The site on this lipoprotein poses a mixed chemical problem: hydrophobic side chains sit among amides and charged groups, so a binder has to cover greasy patches without burying polar atoms that have no partner. The binder here was a nanobody, numbered sequentially along its chain like the target. Nothing was measured, and all structures and outcomes below are computed predictions.

Target: MKFNKLAVIFLTLSLCGCSKDYNIEPNKLPIAYIGKEYNQTLKITGGRVIPQSFEVKDNFPSDMNISIEPIDQNEADAYNNLKISGVPKHKGTFTINIYASFYAGGDDKLNKTYEFVVKE

Starting nanobody: QVQLQESGGGLVQPGGSLRLSCAASGSISNGYLVGWYRQAPGKQREPVAISLSPLVSLYAEPVKGRFTISRDNAQNKVYLQMNSLKPEDTAVYYCWLKRGVGPSRSWGQGTQVTVSS

Each step was compared with the baseline, meaning the best design up to that point.

## Step 1: S53T and L58N

S53T with L58N in CDR2 was a probable large impairment. Binder S53 had hydrogen-bonded to target N74, and L58 had rested against target P51. The variant had no reliable pose. An amide may be a poor partner for a proline ring, but neither replacement was isolated.

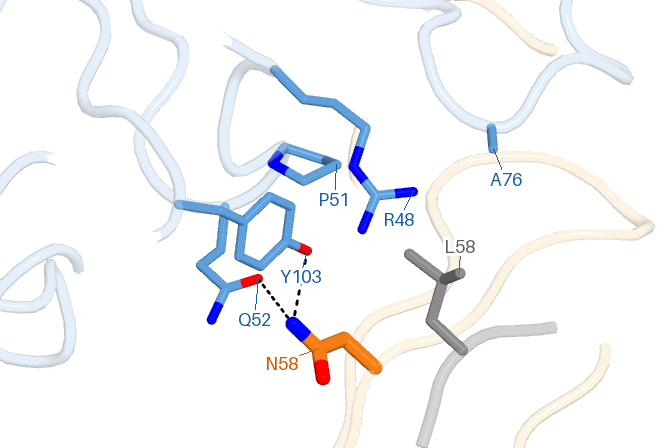
L58N near target P51, Q52 and A76, with the old side chain gray, the new one orange and target residues blue. Each close-up shows one of several predicted models, with close polar atoms joined by dashes; a bond that most other predictions lack is treated as absent in the text.

## Step 2: V56A and G102K

When V56A (CDR2) and G102K (CDR3) were modeled, the complex was greatly stabilized, and both entered the baseline. Binder A56 still lay against target N74, while K102, like the glycine, only grazed target V56. Binder L33 and K98 gained contact with target Q52, and P103 with target K57. The binder may have seated better overall, though neither replacement can take sole credit.

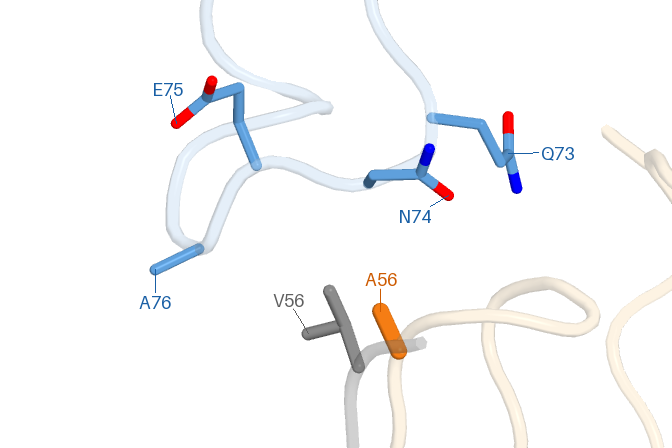
Binder V56A beside target Q73, N74, E75 and A76.

## Step 3: L52R and L55F

With L52R and L55F in CDR2, the predicted complex was much weaker. Binder L52 had covered target P51 and made a backbone hydrogen bond to target Q73, while L55 lay on target N74. No dependable pose remained, perhaps because of the added charge or bulk.

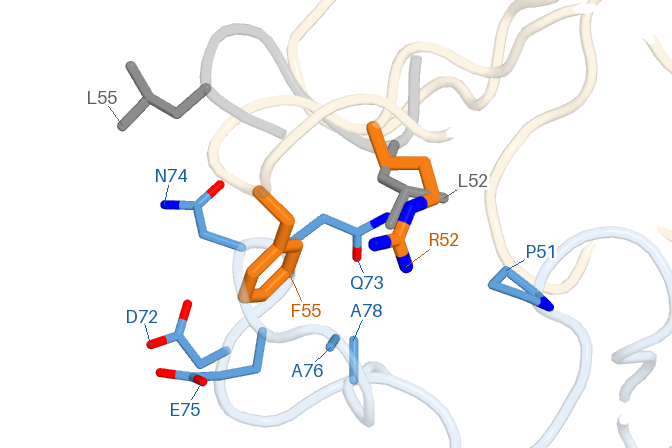
L52R and L55F overlaid on the baseline pose, near target P51, Q73 and N74.

## Step 4: L55N

L55N alone had no appreciable predicted effect and was not kept. The asparagine only brushed target N74, and the binder lost the L52 hydrogen bond to target Q73 and the K98 contact with target Q52. Leucine therefore seemed dispensable here.

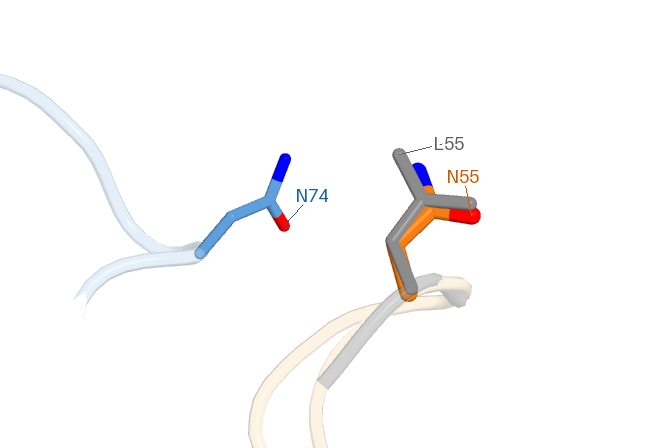
L55N beside target N74.

## Step 5: S53T and P103S

For predicted binding, S53T with P103S was very harmful. Binder S53 had touched target Q73 and hydrogen-bonded to N74, while P103 in CDR3 lay against target E55 and K57. The model found no convincing pose, leaving the cause unclear.

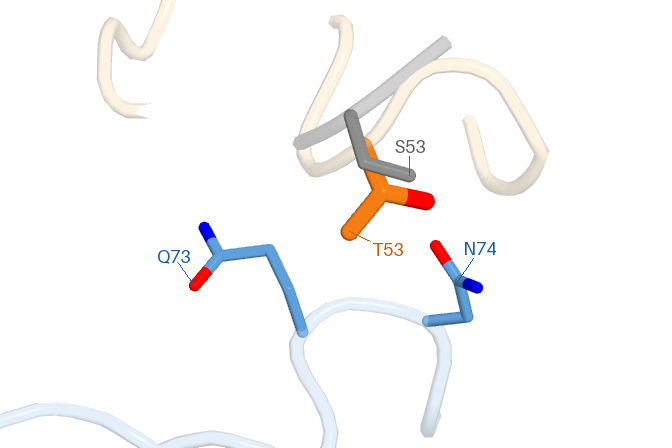
S53T overlaid on the baseline pose, beside target Q73 and N74.

## Step 6: I50V and R105A

Introducing I50V (CDR2) and R105A (CDR3) severely impaired predicted binding. Binder position 50 skimmed target Q52 either way. R105, however, had formed a salt bridge with target E55 and a hydrogen bond to the Q52 backbone, and alanine made no lasting contact. Binder Y37 also replaced L33 against target Q52. The lost polar bonds may have mattered, but the shorter valine cannot be cleared.

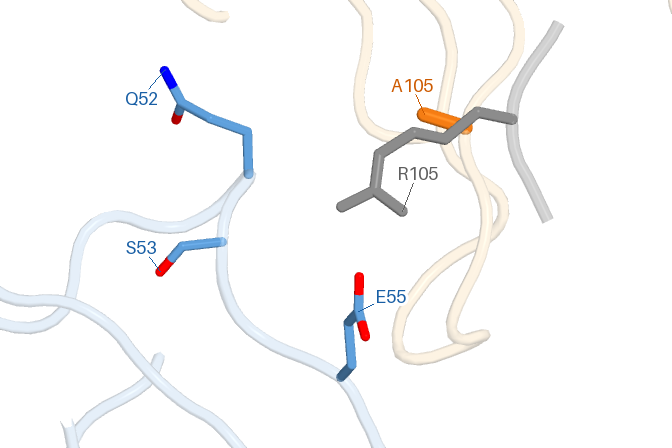
R105A near target Q52, S53 and E55.

## Step 7: P103S

P103S alone was a probable improvement and joined the baseline. The serine gave up the proline's contacts with target E55 and K57. Elsewhere, framework Y37 gained a hydrogen bond to target Q52, binder I50 reached target P51, and K102 settled against target V56. Binder L33 left target Q52, L58 left P51, and R105 lost its bond to the Q52 backbone. Removing the rigid ring plausibly let CDR3 and the surrounding interface resettle.

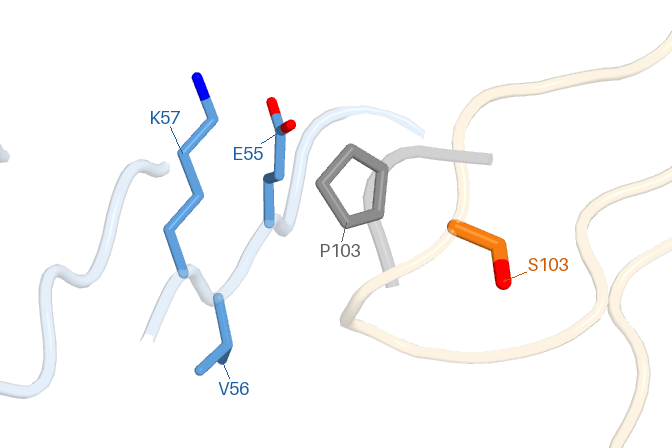
P103S near target E55, V56 and K57.

## Step 8: A56H

When A56H was modeled, the complex was strongly destabilized. Binder A56 had sat against target N74, and histidine gave no trustworthy pose. Since valine and alanine had both fitted, the imidazole ring was probably too large or too polar.

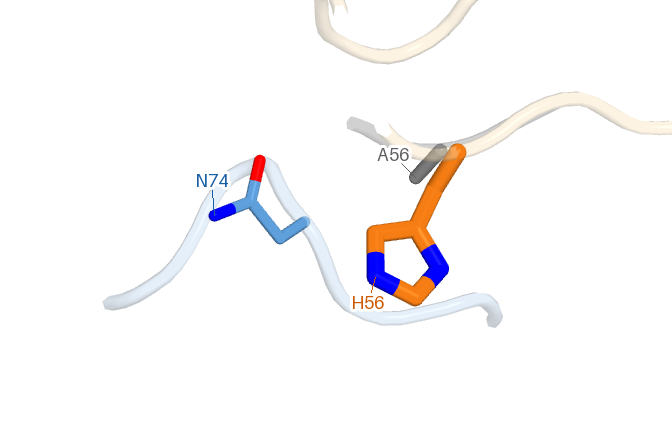
A56H overlaid on the baseline pose, beside target N74.

## Step 9: V101F

With V101F in CDR3, the predicted complex was far weaker. Binder V101 had nestled against target F54 and V56 and shared a backbone-to-backbone hydrogen bond with V56. Phenylalanine is also hydrophobic, yet no reliable pose emerged, and the contacts did not reveal why.

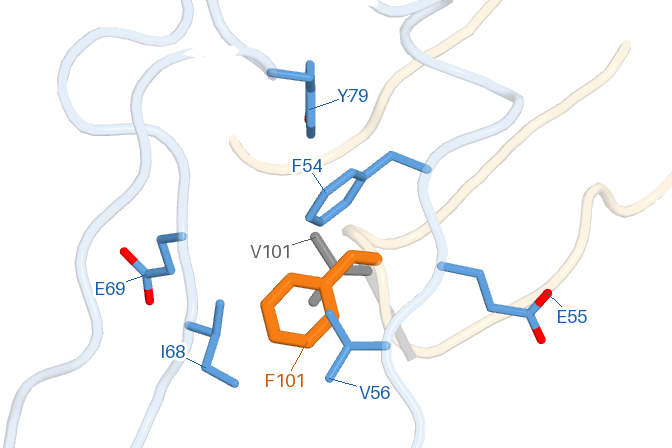
V101F overlaid on the baseline pose, near target F54, V56 and I68.

## Step 10: G31P and Y32R

G31P with Y32R in CDR1 was predicted to be highly unfavorable. Binder G31 had made a backbone hydrogen bond to target Q73, which Y32 only grazed. The variant could not be placed with confidence. Proline restricts the backbone and lacks an amide hydrogen, so it may have disrupted that bond, although arginine could have contributed.

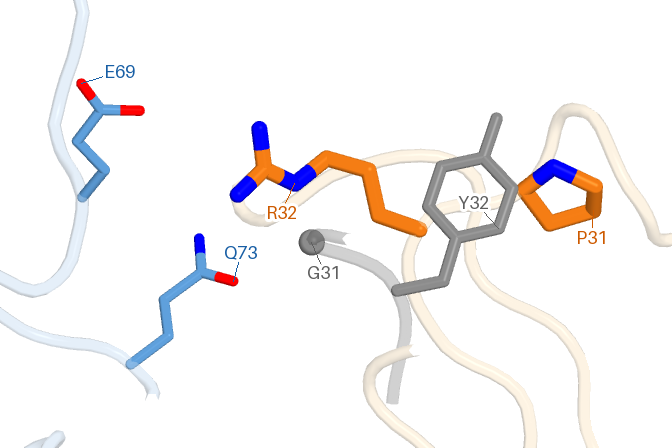
G31P and Y32R near target E69 and Q73.

## Step 11: V101P and K102S

For predicted binding, V101P with K102S was very damaging. Besides V101's packing and backbone bond, the baseline had binder K102 lying on target V56 and forming a salt bridge with target D58. No clear pose survived. Proline cannot donate a backbone hydrogen bond and serine cannot form a salt bridge, so either could have been responsible.

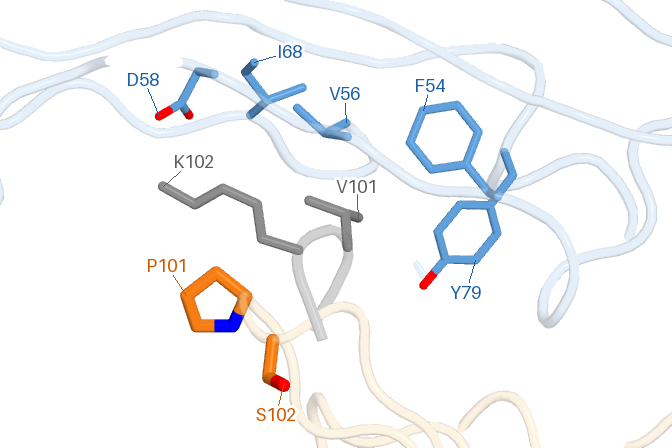
V101P and K102S overlaid on the baseline pose, near target F54, V56 and D58.

## Step 12: I50V and L58G

Introducing I50V and L58G sharply impaired predicted binding. Binder V50 still touched target P51, but G58 lost the leucine's contact with target A76. Binder K64 also came close to target R48, pairing two positive charges. Lost packing and repulsion were both plausible causes.

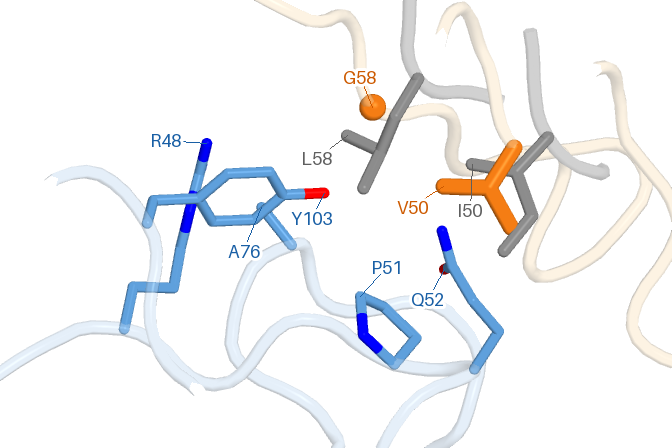
I50V and L58G near target R48, P51 and A76.

## Step 13: I50M

I50M alone was a probable large impairment. Binder I50 had pressed against target P51, and methionine yielded no credible pose. Hydrophobicity apparently was not enough, and isoleucine's compact, branched shape may have suited this spot.

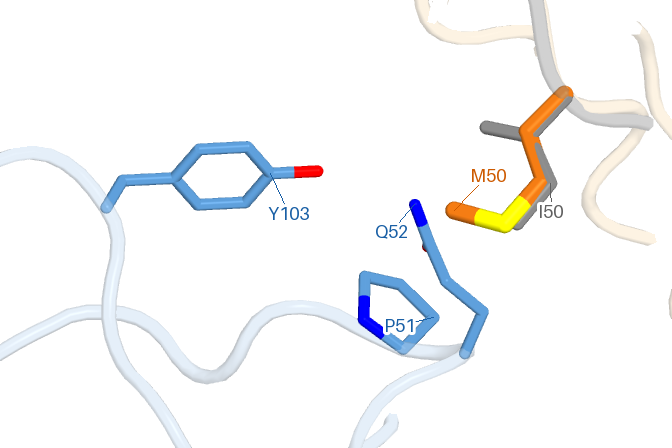
I50M overlaid on the baseline pose, near target P51, Q52 and Y103.

## Step 14: L33T and I50R

When L33T (CDR1) and I50R were modeled, the complex was heavily destabilized and its pose uncertain. Binder L33 had spanned target P51 and Y79, with I50 also on P51. Putting a hydroxyl and a charge against these rings probably spoiled a hydrophobic patch.

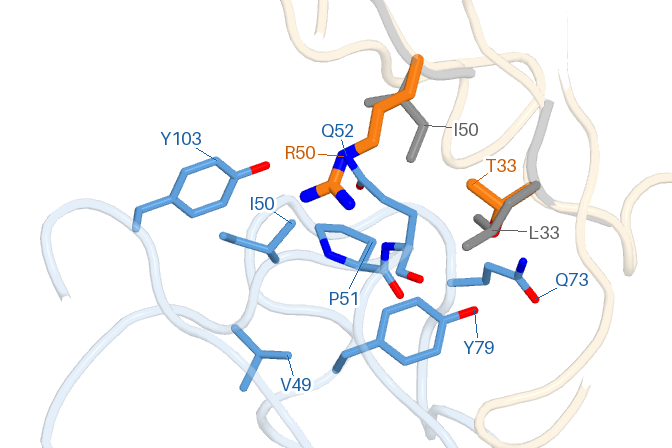
L33T and I50R overlaid on the baseline pose, near target P51, Q52 and Y79.

## Step 15: L33V

With L33V alone, the predicted complex was much weaker. Valine kept the contact with target Y79 but lost P51. Being one carbon smaller, it seemed unable to reach both rings as leucine had.

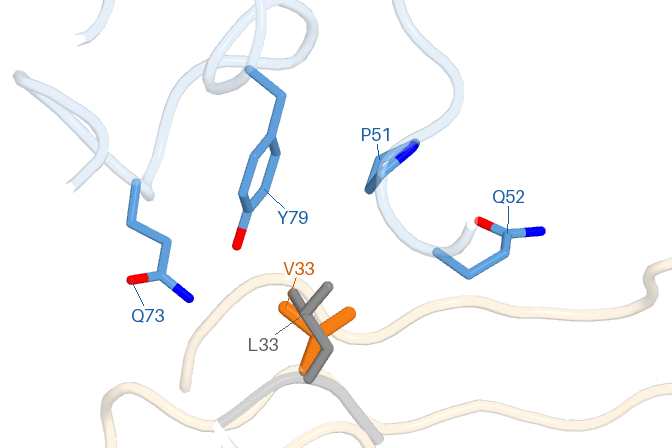
L33V near target P51 and Y79.

## Step 16: Y32N and S53T

Y32N with S53T was predicted to be favorable, and both were carried forward. Binder N32 dropped the tyrosine's marginal contact with target Q73. T53 kept the hydrogen bond to target N74 and added packing against Q73, while binder L55 left N74. The extra methyl may have helped, but S53T had also been in the much poorer variants of steps 1 and 5. Its effect may depend on its neighbors, or Y32N may have supplied the gain.

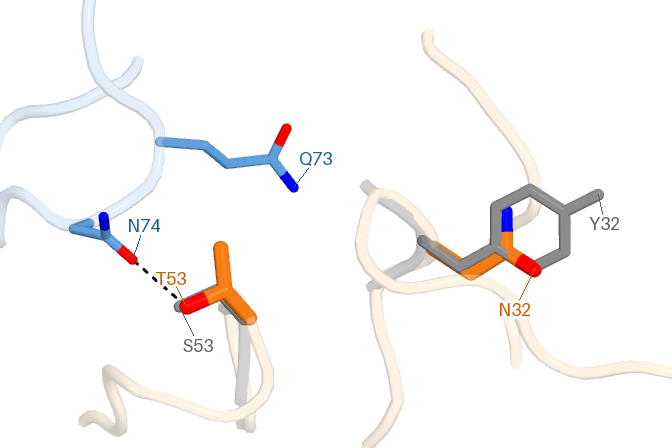
S53T and Y32N near target Q73 and N74.

## Step 17: V101Y and R105L

For predicted binding, V101Y with R105L was harmful. Binder Y101 kept valine's contacts, reached target I68 and hydrogen-bonded to its backbone. L105 lay on target Q52, as the arginine by then did, but binder K102 lost its packing on target V56. The added contacts did not explain the decline. They did show that a ring could fit at position 101, so bulk alone is a doubtful explanation for step 9.

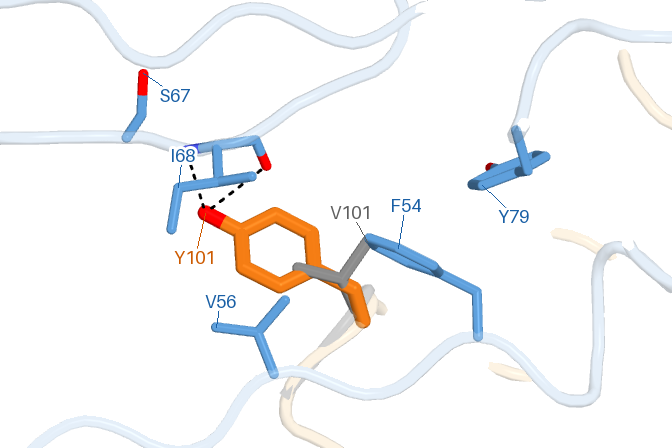
V101Y near target F54, V56 and I68.

## The resulting design

The best design came from step 16 and carried Y32N, S53T, V56A, G102K and P103S. It was predicted to bind far better than the start, with a confidently modeled interface.

Final nanobody: QVQLQESGGGLVQPGGSLRLSCAASGSISNGNLVGWYRQAPGKQREPVAISLTPLASLYAEPVKGRFTISRDNAQNKVYLQMNSLKPEDTAVYYCWLKRGVKSSRSWGQGTQVTVSS

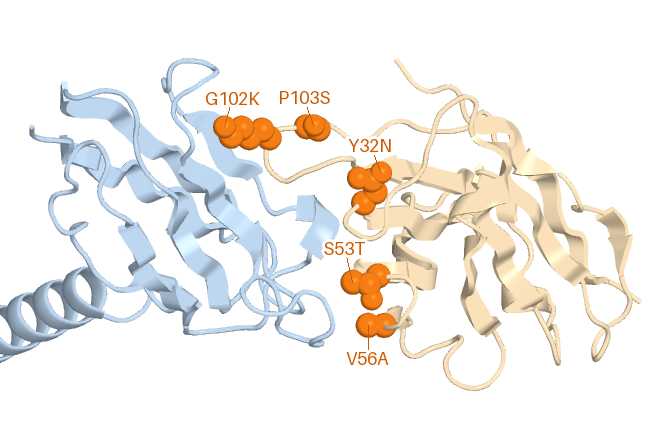
The final complex, with the target pale blue, the binder pale orange and side chains that differ from the start as orange spheres.

## What this target wants

The predictions favor aliphatic cover for target P51 from binder L33, I50 and L52, with L33 long enough to reach target Y79 too, and L58 against target A76. Target Q52 was met by a hydrogen bond from binder Y37 and packing from W96, K98 and R105.

At the target's Q73 and N74, they favor backbone bonds from binder G31 and L52, a small hydroxyl side chain at binder 53, and a small residue at 56. In CDR3, they favor valine at 101 with its backbone paired to target V56, lysine at 102 near target D58, and serine over proline at 103.

The clearest things to avoid, each modeled alone, are valine at binder 33, methionine at 50, histidine at 56 and phenylalanine at 101. Charges against target P51 and prolines at binder 31 or 101 also look risky, though they were only tried alongside other replacements.